A tyrosine on one of the target's helices stands out at this site, touched by every helix of the starting binder. The target is a pyridoxamine 5'-phosphate oxidase N-terminal domain-containing protein from unclassified Candidatus Bathyarchaeota, and its partner is a 65-residue minibinder. All structures and binding effects here are computed rather than measured.

Target sequence: MASRRGVESWFRPQQVVYLATAEGDQPRVRPVSLIRHGERFYVVTGARGGVNAGKLKQIRANPNVEYYLPLERDGSSGFIRAEGSAHVVDDQATRERLHGEVPWARDYFPSPDHTDYVLLEIVHVSYMFREPGTTEIVRVGA

Starting binder: SLRERMEKRMEELLPEVEELLKEGKIKESVELMQENPFAGIPKDVKTVEEAREAMEDNIDDFIEN

Backbone model:
Amino acid sequence: MASRRGVESWFRPQQVVYLATAEGDQPRVRPVSLIRHGERFYVVTGARGGVNAGKLKQIRANPNVEYYLPLERDGSSGFIRAEGSAHVVDDQATRERLHGEVPWARDYFPSPDHTDYVLLEIVHVSYMFREPGTTEIVRVGA
Amino acid sequence: SLRERMEKRMEELLPEVEELLKEGKIKESVELMQENPFAGIPKDVKTVEEAREAMEDNIDDFIEN
Repeated sequence: MASRRGVESWFRPQQVVYLATAEGDQPRVRPVSLIRHGERFYVVTGARGGVNAGKLKQIRANPNVEYYLPLERDGSSGFIRAEGSAHVVDDQATRERLHGEVPWARDYFPSPDHTDYVLLEIVHVSYMFREPGTTEIVRVGA
Repeated sequence: SLRERMEKRMEELLPEVEELLKEGKIKESVELMQENPFAGIPKDVKTVEEAREAMEDNIDDFIEN
């Protein structure tokens, strides 16, 4: 039986995931860079003026999100679908830390207080998980 | 602008992407782009032109969506 720790061992420090948000009743999806830092999960992203992107307008209106993370091992595939909530991180120390630890952030955002720099935290509620090489899908509490 | 900085990063990355593709290291080229963090790269990308197009599409998506 899969456990939270077992599922979370599949996360890498940085990977592309496909994040779903709600625009009213309309689901919207785009790729984002998911960053794992210890037991916490972030998205380092951008928006003109810090507010002018679909994902931000949508998350501010409805923080409920889900993302799809494809998994691969030895030619076999699986996935994590992570349900949770997303929040804009305003804490300056956290913003500085993530900006400094994500290698490409300096290229996109010259400083951690740049107006276009946006940091989100994803707080997981549950995972739907299929381990690569198996056929069953299990739900695991985060 | 954010777009200009992302485009500059793409241009800096393309020579290494091209070199990996010429060596047949397609998976490595995709991983390199995703680490910077261009998404939507075809897993079987074969040419630098395909890679550029995929990265340009990602820039548009990142900024607007």

Each variant is built on, and compared with, the working design, meaning the best so far. Swaps are always in the binder.

## Variant 1: L2Y and R9H

In helix 1, Leu2 rests against the target's Gly46, Tyr108 and Phe109, while Arg9 touches Tyr108 and forms a salt bridge with Asp107. Do L2Y and R9H together impair binding?

Yes, predicted binding is severely impaired. Tyr2 additionally reaches the target's Asp116, and His9 trades the salt bridge for a hydrogen bond to Tyr108. The binder's Arg5 loses its bonds to both, perhaps crowded by the tyrosine, though neither swap can be blamed alone.

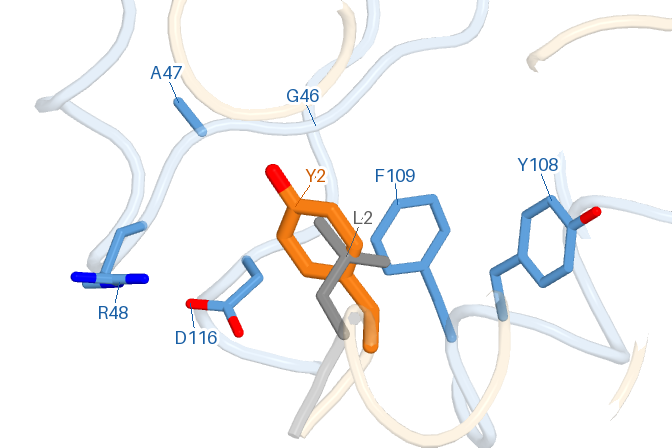
L2Y beside the target's Gly46, Tyr108, Phe109 and Asp116, with the old side chain gray, the new one orange and target residues blue. Only one of the repeated predictions is pictured each time, with dashes for its possible hydrogen bonds; some don't hold up in repeat predictions, and the text doesn't count them.

## Variant 2: R5H and E64W

Arg5, in helix 1, pairs with the target's Asp116 and contacts Tyr108 and Pro110. Glu64, in helix 3, pairs with the target's Arg48 and shares a backbone hydrogen bond with Gly54. Would R5H with E64W be worth keeping?

No, computed binding declines sharply. The binder cannot be placed reliably, so no contacts are available to explain the loss or assign it to either swap.

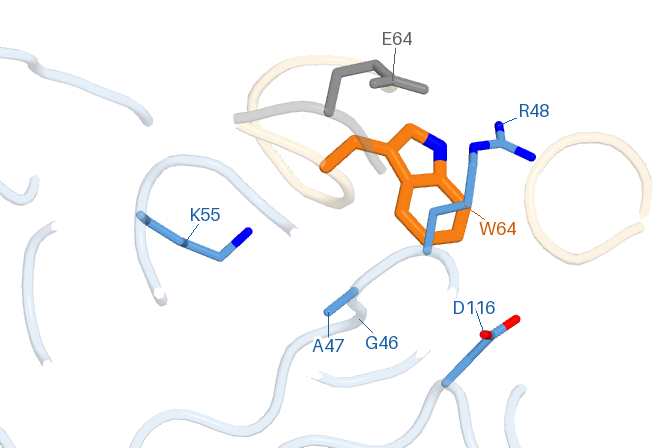
E64W near the target's Arg48, Lys55 and Asp116.

## Variant 3: Q34P

Gln34, in helix 2, lies against the target's Val16. Is Q34P worth synthesizing for tighter binding?

No, it is predicted to bind far worse, and its position on the target becomes uncertain. Proline lacks the backbone hydrogen that helices use for bonding, so it may distort helix 2.

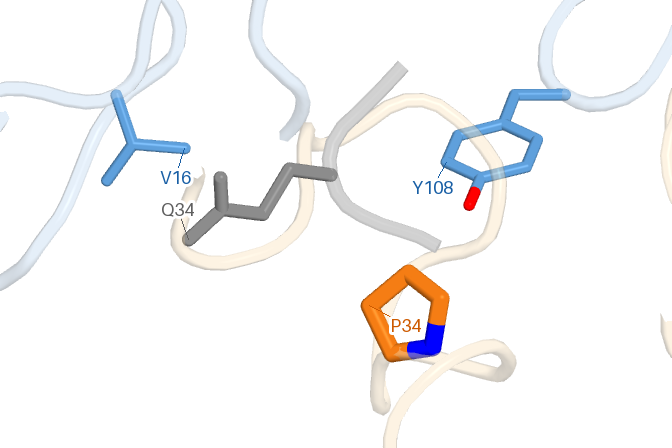
Q34P laid onto the earlier design's pose, near the target's Val16 and Tyr108.

## Variant 4: A39R

Ala39, in the loop after helix 2, touches the target's Val16 and Pro31. Does A39R raise binding?

It doesn't; it lowers it in the prediction. Arg39 adds contact with the target's Val32 and a hydrogen bond to Ser33, but putting a charge against this largely nonpolar patch may cost more than those contacts return.

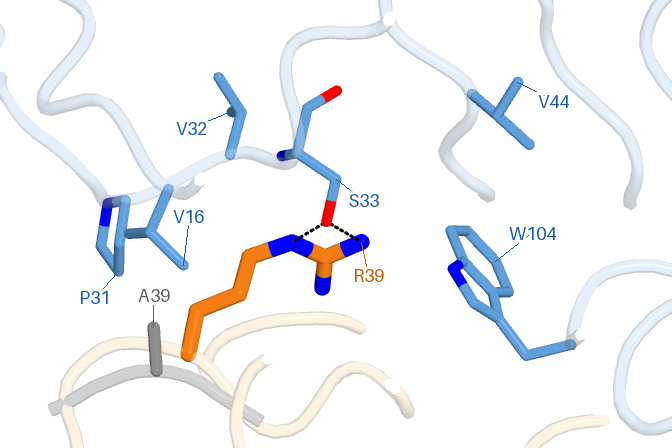
A39R beside the target's Val16, Pro31, Val32 and Ser33.

## Variant 5: P37Y

Pro37, in the same loop, sits against the target's Trp104 and Tyr108. What is P37Y likely to do to binding?

It is expected to diminish it. Tyr37 also reaches the target's Ser33, but the binder's Phe62 loses contact with Tyr108 and Phe109. The rigid, bulky ring may nudge the binder out of position.

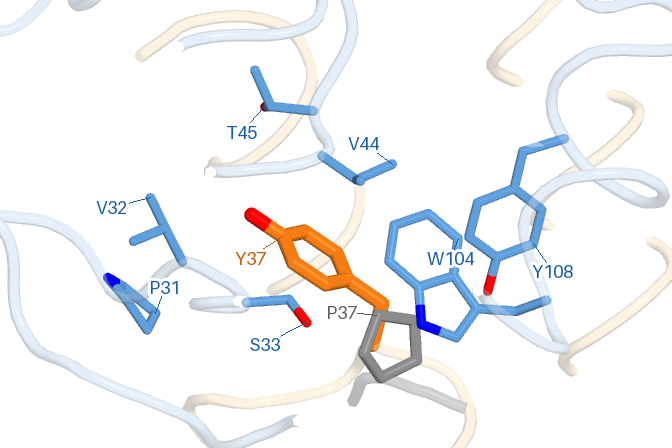
P37Y among the target's Ser33, Trp104 and Tyr108.

## Variant 6: P37K and A39L

Pro37 meets the target's aromatic rings, and Ala39 its Val16 and Pro31. How do P37K and A39L together change affinity?

They are predicted to leave it about unchanged. Lys37 keeps proline's partners and Leu39 adds the target's Val32, while the binder's Phe62 loses its hydrogen bond to Lys55. Flexible lysine and nonpolar leucine may fit more easily than tyrosine and arginine, or their effects may cancel.

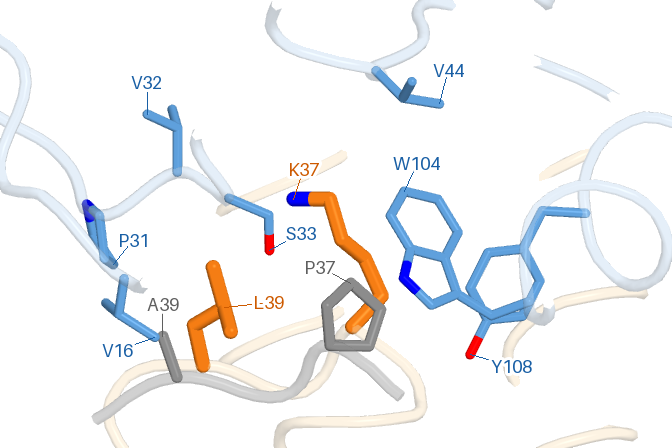
P37K and A39L with the target's Val16, Val32, Trp104 and Tyr108.

## Variant 7: Q34E and E35Q

In helix 2, Gln34 touches the target's Val16, and the backbone of Glu35 hydrogen-bonds to its Gln14. Do Q34E and E35Q impair binding?

No, they improve predicted binding, and both enter the working design. Glu34 keeps Val16 and adds a backbone hydrogen bond to Gln14, while Gln35 gains a bond to Gln14's backbone. Better seating of the helix end is a plausible reason, with credit going only to the pair.

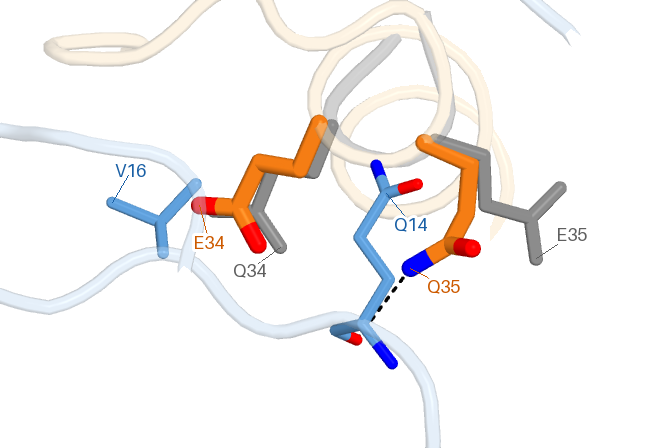
Q34E and E35Q beside the target's Gln14 and Val16.

## Variant 8: P37G

Pro37 now rests against the target's Ser33, Trp104 and Tyr108. If P37G were adopted, would it be worth keeping?

Yes, computed binding improves, and it joins the working design. Gly37 only grazes the target and Gln35 loses its bonds to Gln14, but the binder's Phe38, Ala39 and Phe62 gain contact with Tyr108, Val32 and Trp104, respectively. A small, flexible residue probably lets these hydrophobic groups settle closer.

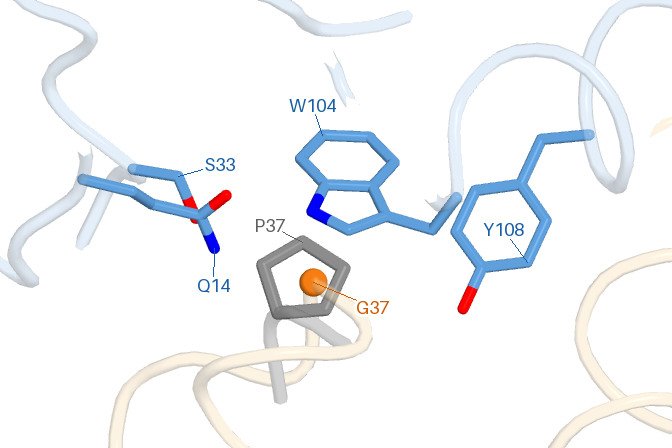
P37G near the target's Gln14, Ser33, Trp104 and Tyr108.

## Variant 9: R9F

Arg9 still pairs with the target's Asp107 and leans on Tyr108. Is R9F worth making if the goal is tighter binding?

Probably not; modelled binding looks unchanged. Phe9 lies against the target's Trp104, Asp107 and Tyr108, so aromatic packing may make up for the missing salt bridge.

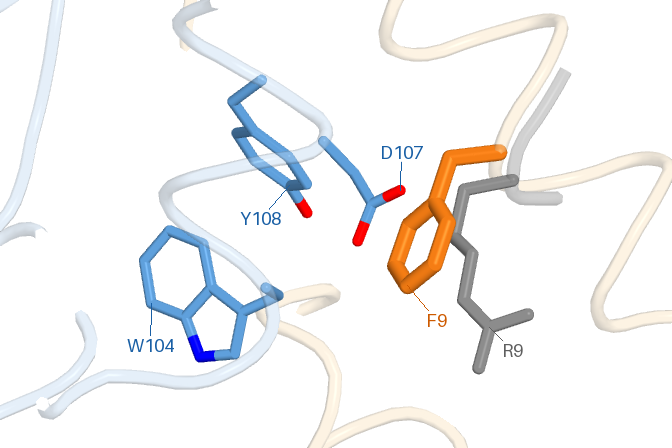
R9F beside the target's Trp104, Asp107 and Tyr108.

## Variant 10: N65D

The binder's terminal Asn65 bonds through its backbone to the target's Arg30 and Lys55. Does N65D raise binding?

It doesn't; predicted binding is flat. Asp65 keeps the Lys55 bond and now meets Arg30 through packing and a salt bridge. At a chain end, competition from water may leave that exchange worth little.

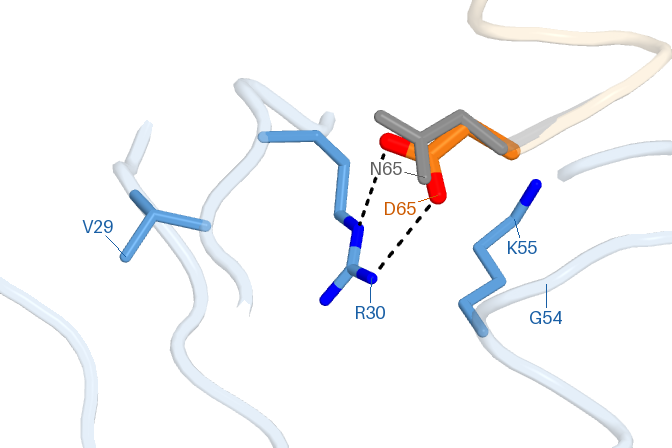
N65D near the target's Arg30 and Lys55.

## Variant 11: G40N

Gly40, in the binder's loop, only brushes the target's Val16 and Pro31. What is G40N likely to do to binding?

It is predicted to weaken it. Asn40 settles against Pro31, but neighboring Ala39 loses the target's Val32. The loop may need glycine's small size or backbone freedom here.

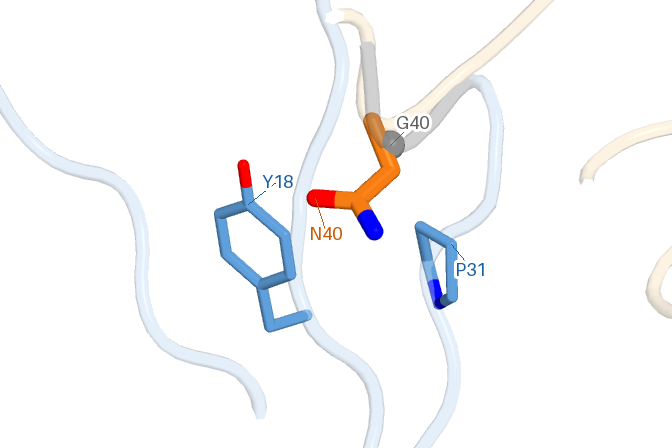
G40N beside the target's Tyr18 and Pro31.

## Variant 12: N36F

Asn36 ends helix 2, its backbone hydrogen-bonded to the target's Tyr108. How does N36F change affinity?

Computed affinity stays about the same. Phe36 keeps the bond and its ring finds no new partner, which suggests that this position works mainly through its backbone.

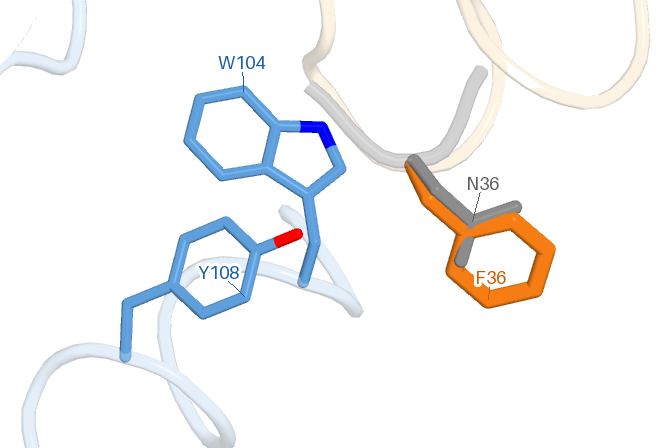
N36F near the target's Trp104 and Tyr108.

## Variant 13: F38I and I63Y

The loop's Phe38 touches the target's Tyr108, while Ile63, in helix 3, skims the target loop around Arg48. Do F38I and I63Y impair binding?

Yes, predicted binding is impaired. Tyr63 gains contact with Arg48, but Ile38 hardly reaches Tyr108, and the binder's Arg5 loses its hydrogen bond there. Looser packing around Tyr108 may be responsible, though neither swap is tested alone.

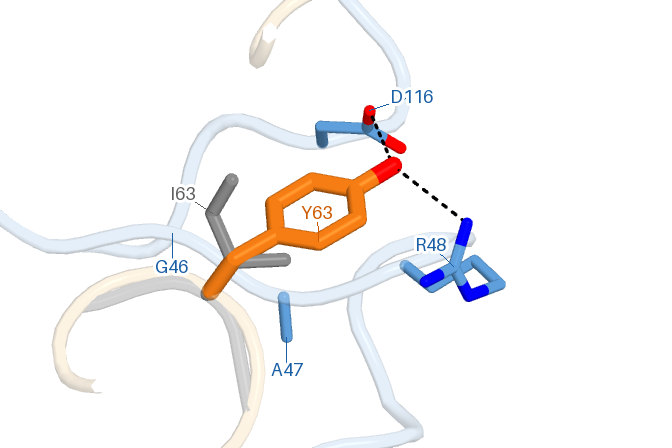
I63Y beside the target's Gly46, Ala47 and Arg48.

## Variant 14: R5K

Arg5 lies along the target's Tyr108 and Pro110, bonding to Tyr108's backbone and pairing with Asp116. Would R5K be worth keeping?

Not especially; modelled binding barely changes. Lys5 keeps the packing without the hydrogen bond or salt bridge, so a long, positive side chain may matter more than those particular bonds.

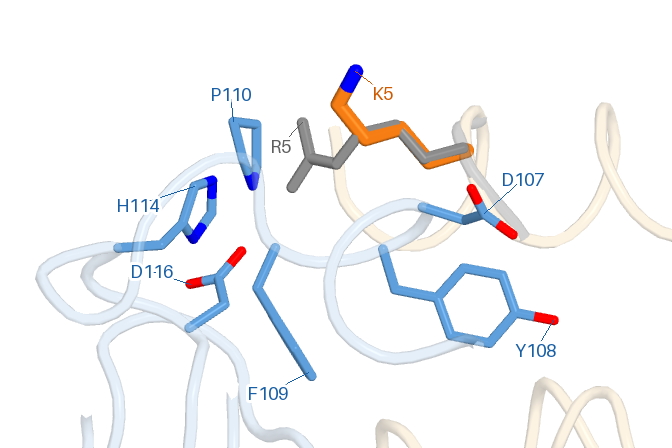
R5K among the target's Tyr108, Pro110 and Asp116.

## Variant 15: Q35Y

Gln35 now makes only glancing contact with the target's Gln14 and Trp104. Is Q35Y worth synthesizing for tighter binding?

Probably not; predicted binding looks unchanged. Tyr35 reaches the target's Pro103, a contact perhaps too peripheral to help.

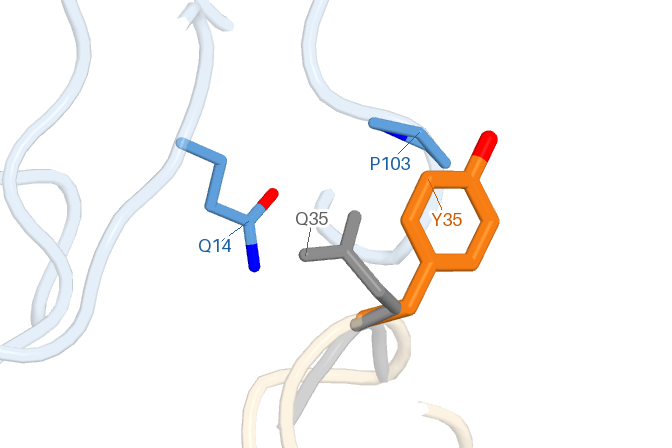
Q35Y near the target's Gln14 and Pro103.

## Variant 16: Q35S and F62S

Gln35 is scarcely engaged, while Phe62, in helix 3, nestles against the target's Thr45, Gly46, Trp104 and Phe109. Do Q35S and F62S raise binding?

They don't; they lower computed binding. Ser35 remains marginal, and Ser62 retains only the backbone bond to the target's Lys55. Losing the ring's packing is the likelier cause, though the paired swaps leave that unproven.

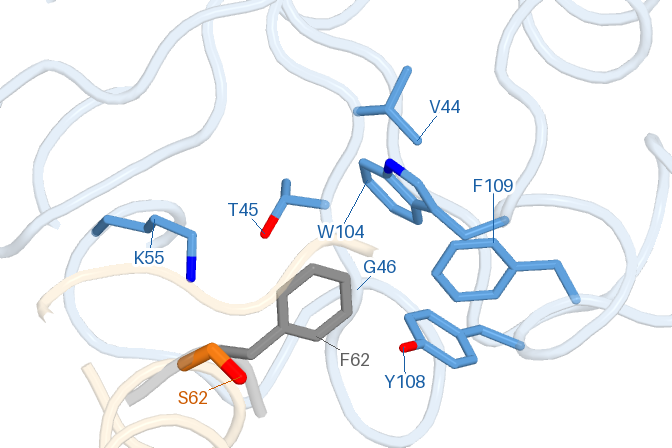
F62S among the target's Thr45, Gly46, Lys55, Trp104 and Phe109.

## What this target wants

The best design is variant 8, carrying Q34E, E35Q and P37G, and it is predicted to bind far better than the start.

Final binder: SLRERMEKRMEELLPEVEELLKEGKIKESVELMEQNGFAGIPKDVKTVEEAREAMEDNIDDFIEN

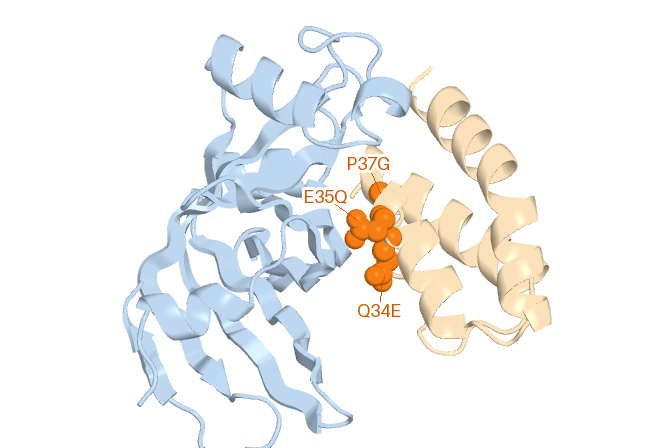
The final complex, with the target pale blue, the binder pale orange and the side chains changed by Q34E, E35Q and P37G as orange spheres.

The predictions favor nonpolar packing around the target's Trp104, Tyr108 and Phe109, supplied by the binder's Leu2, Met6, Phe38 and Phe62 and the long side chains of Arg5 and Arg9. Individual salt bridges seem less decisive: Lys5, Phe9 and Asp65 each leave predicted binding about level.

In the binder's loop, they favor small residues, with Gly37 and Gly40 flanking Phe38 and an Ala39 that lies on the target's Val16, Pro31 and Val32. Glu34 and Gln35 are favored as a pair, although position 35 later tolerates tyrosine. Binder positions 34, 36, 62, 64 and 65 supply backbone hydrogen bonds, and 36 and 65 accept a different side chain.

The predictions disfavor proline at binder position 34, tyrosine at 37, arginine at 39 and asparagine at 40. Paired swaps also caution against L2Y with R9H, R5H with E64W, and removing the rings at 38 or 62. On this surface, a residue that lets its neighbors fit can be worth more than one that adds contacts of its own.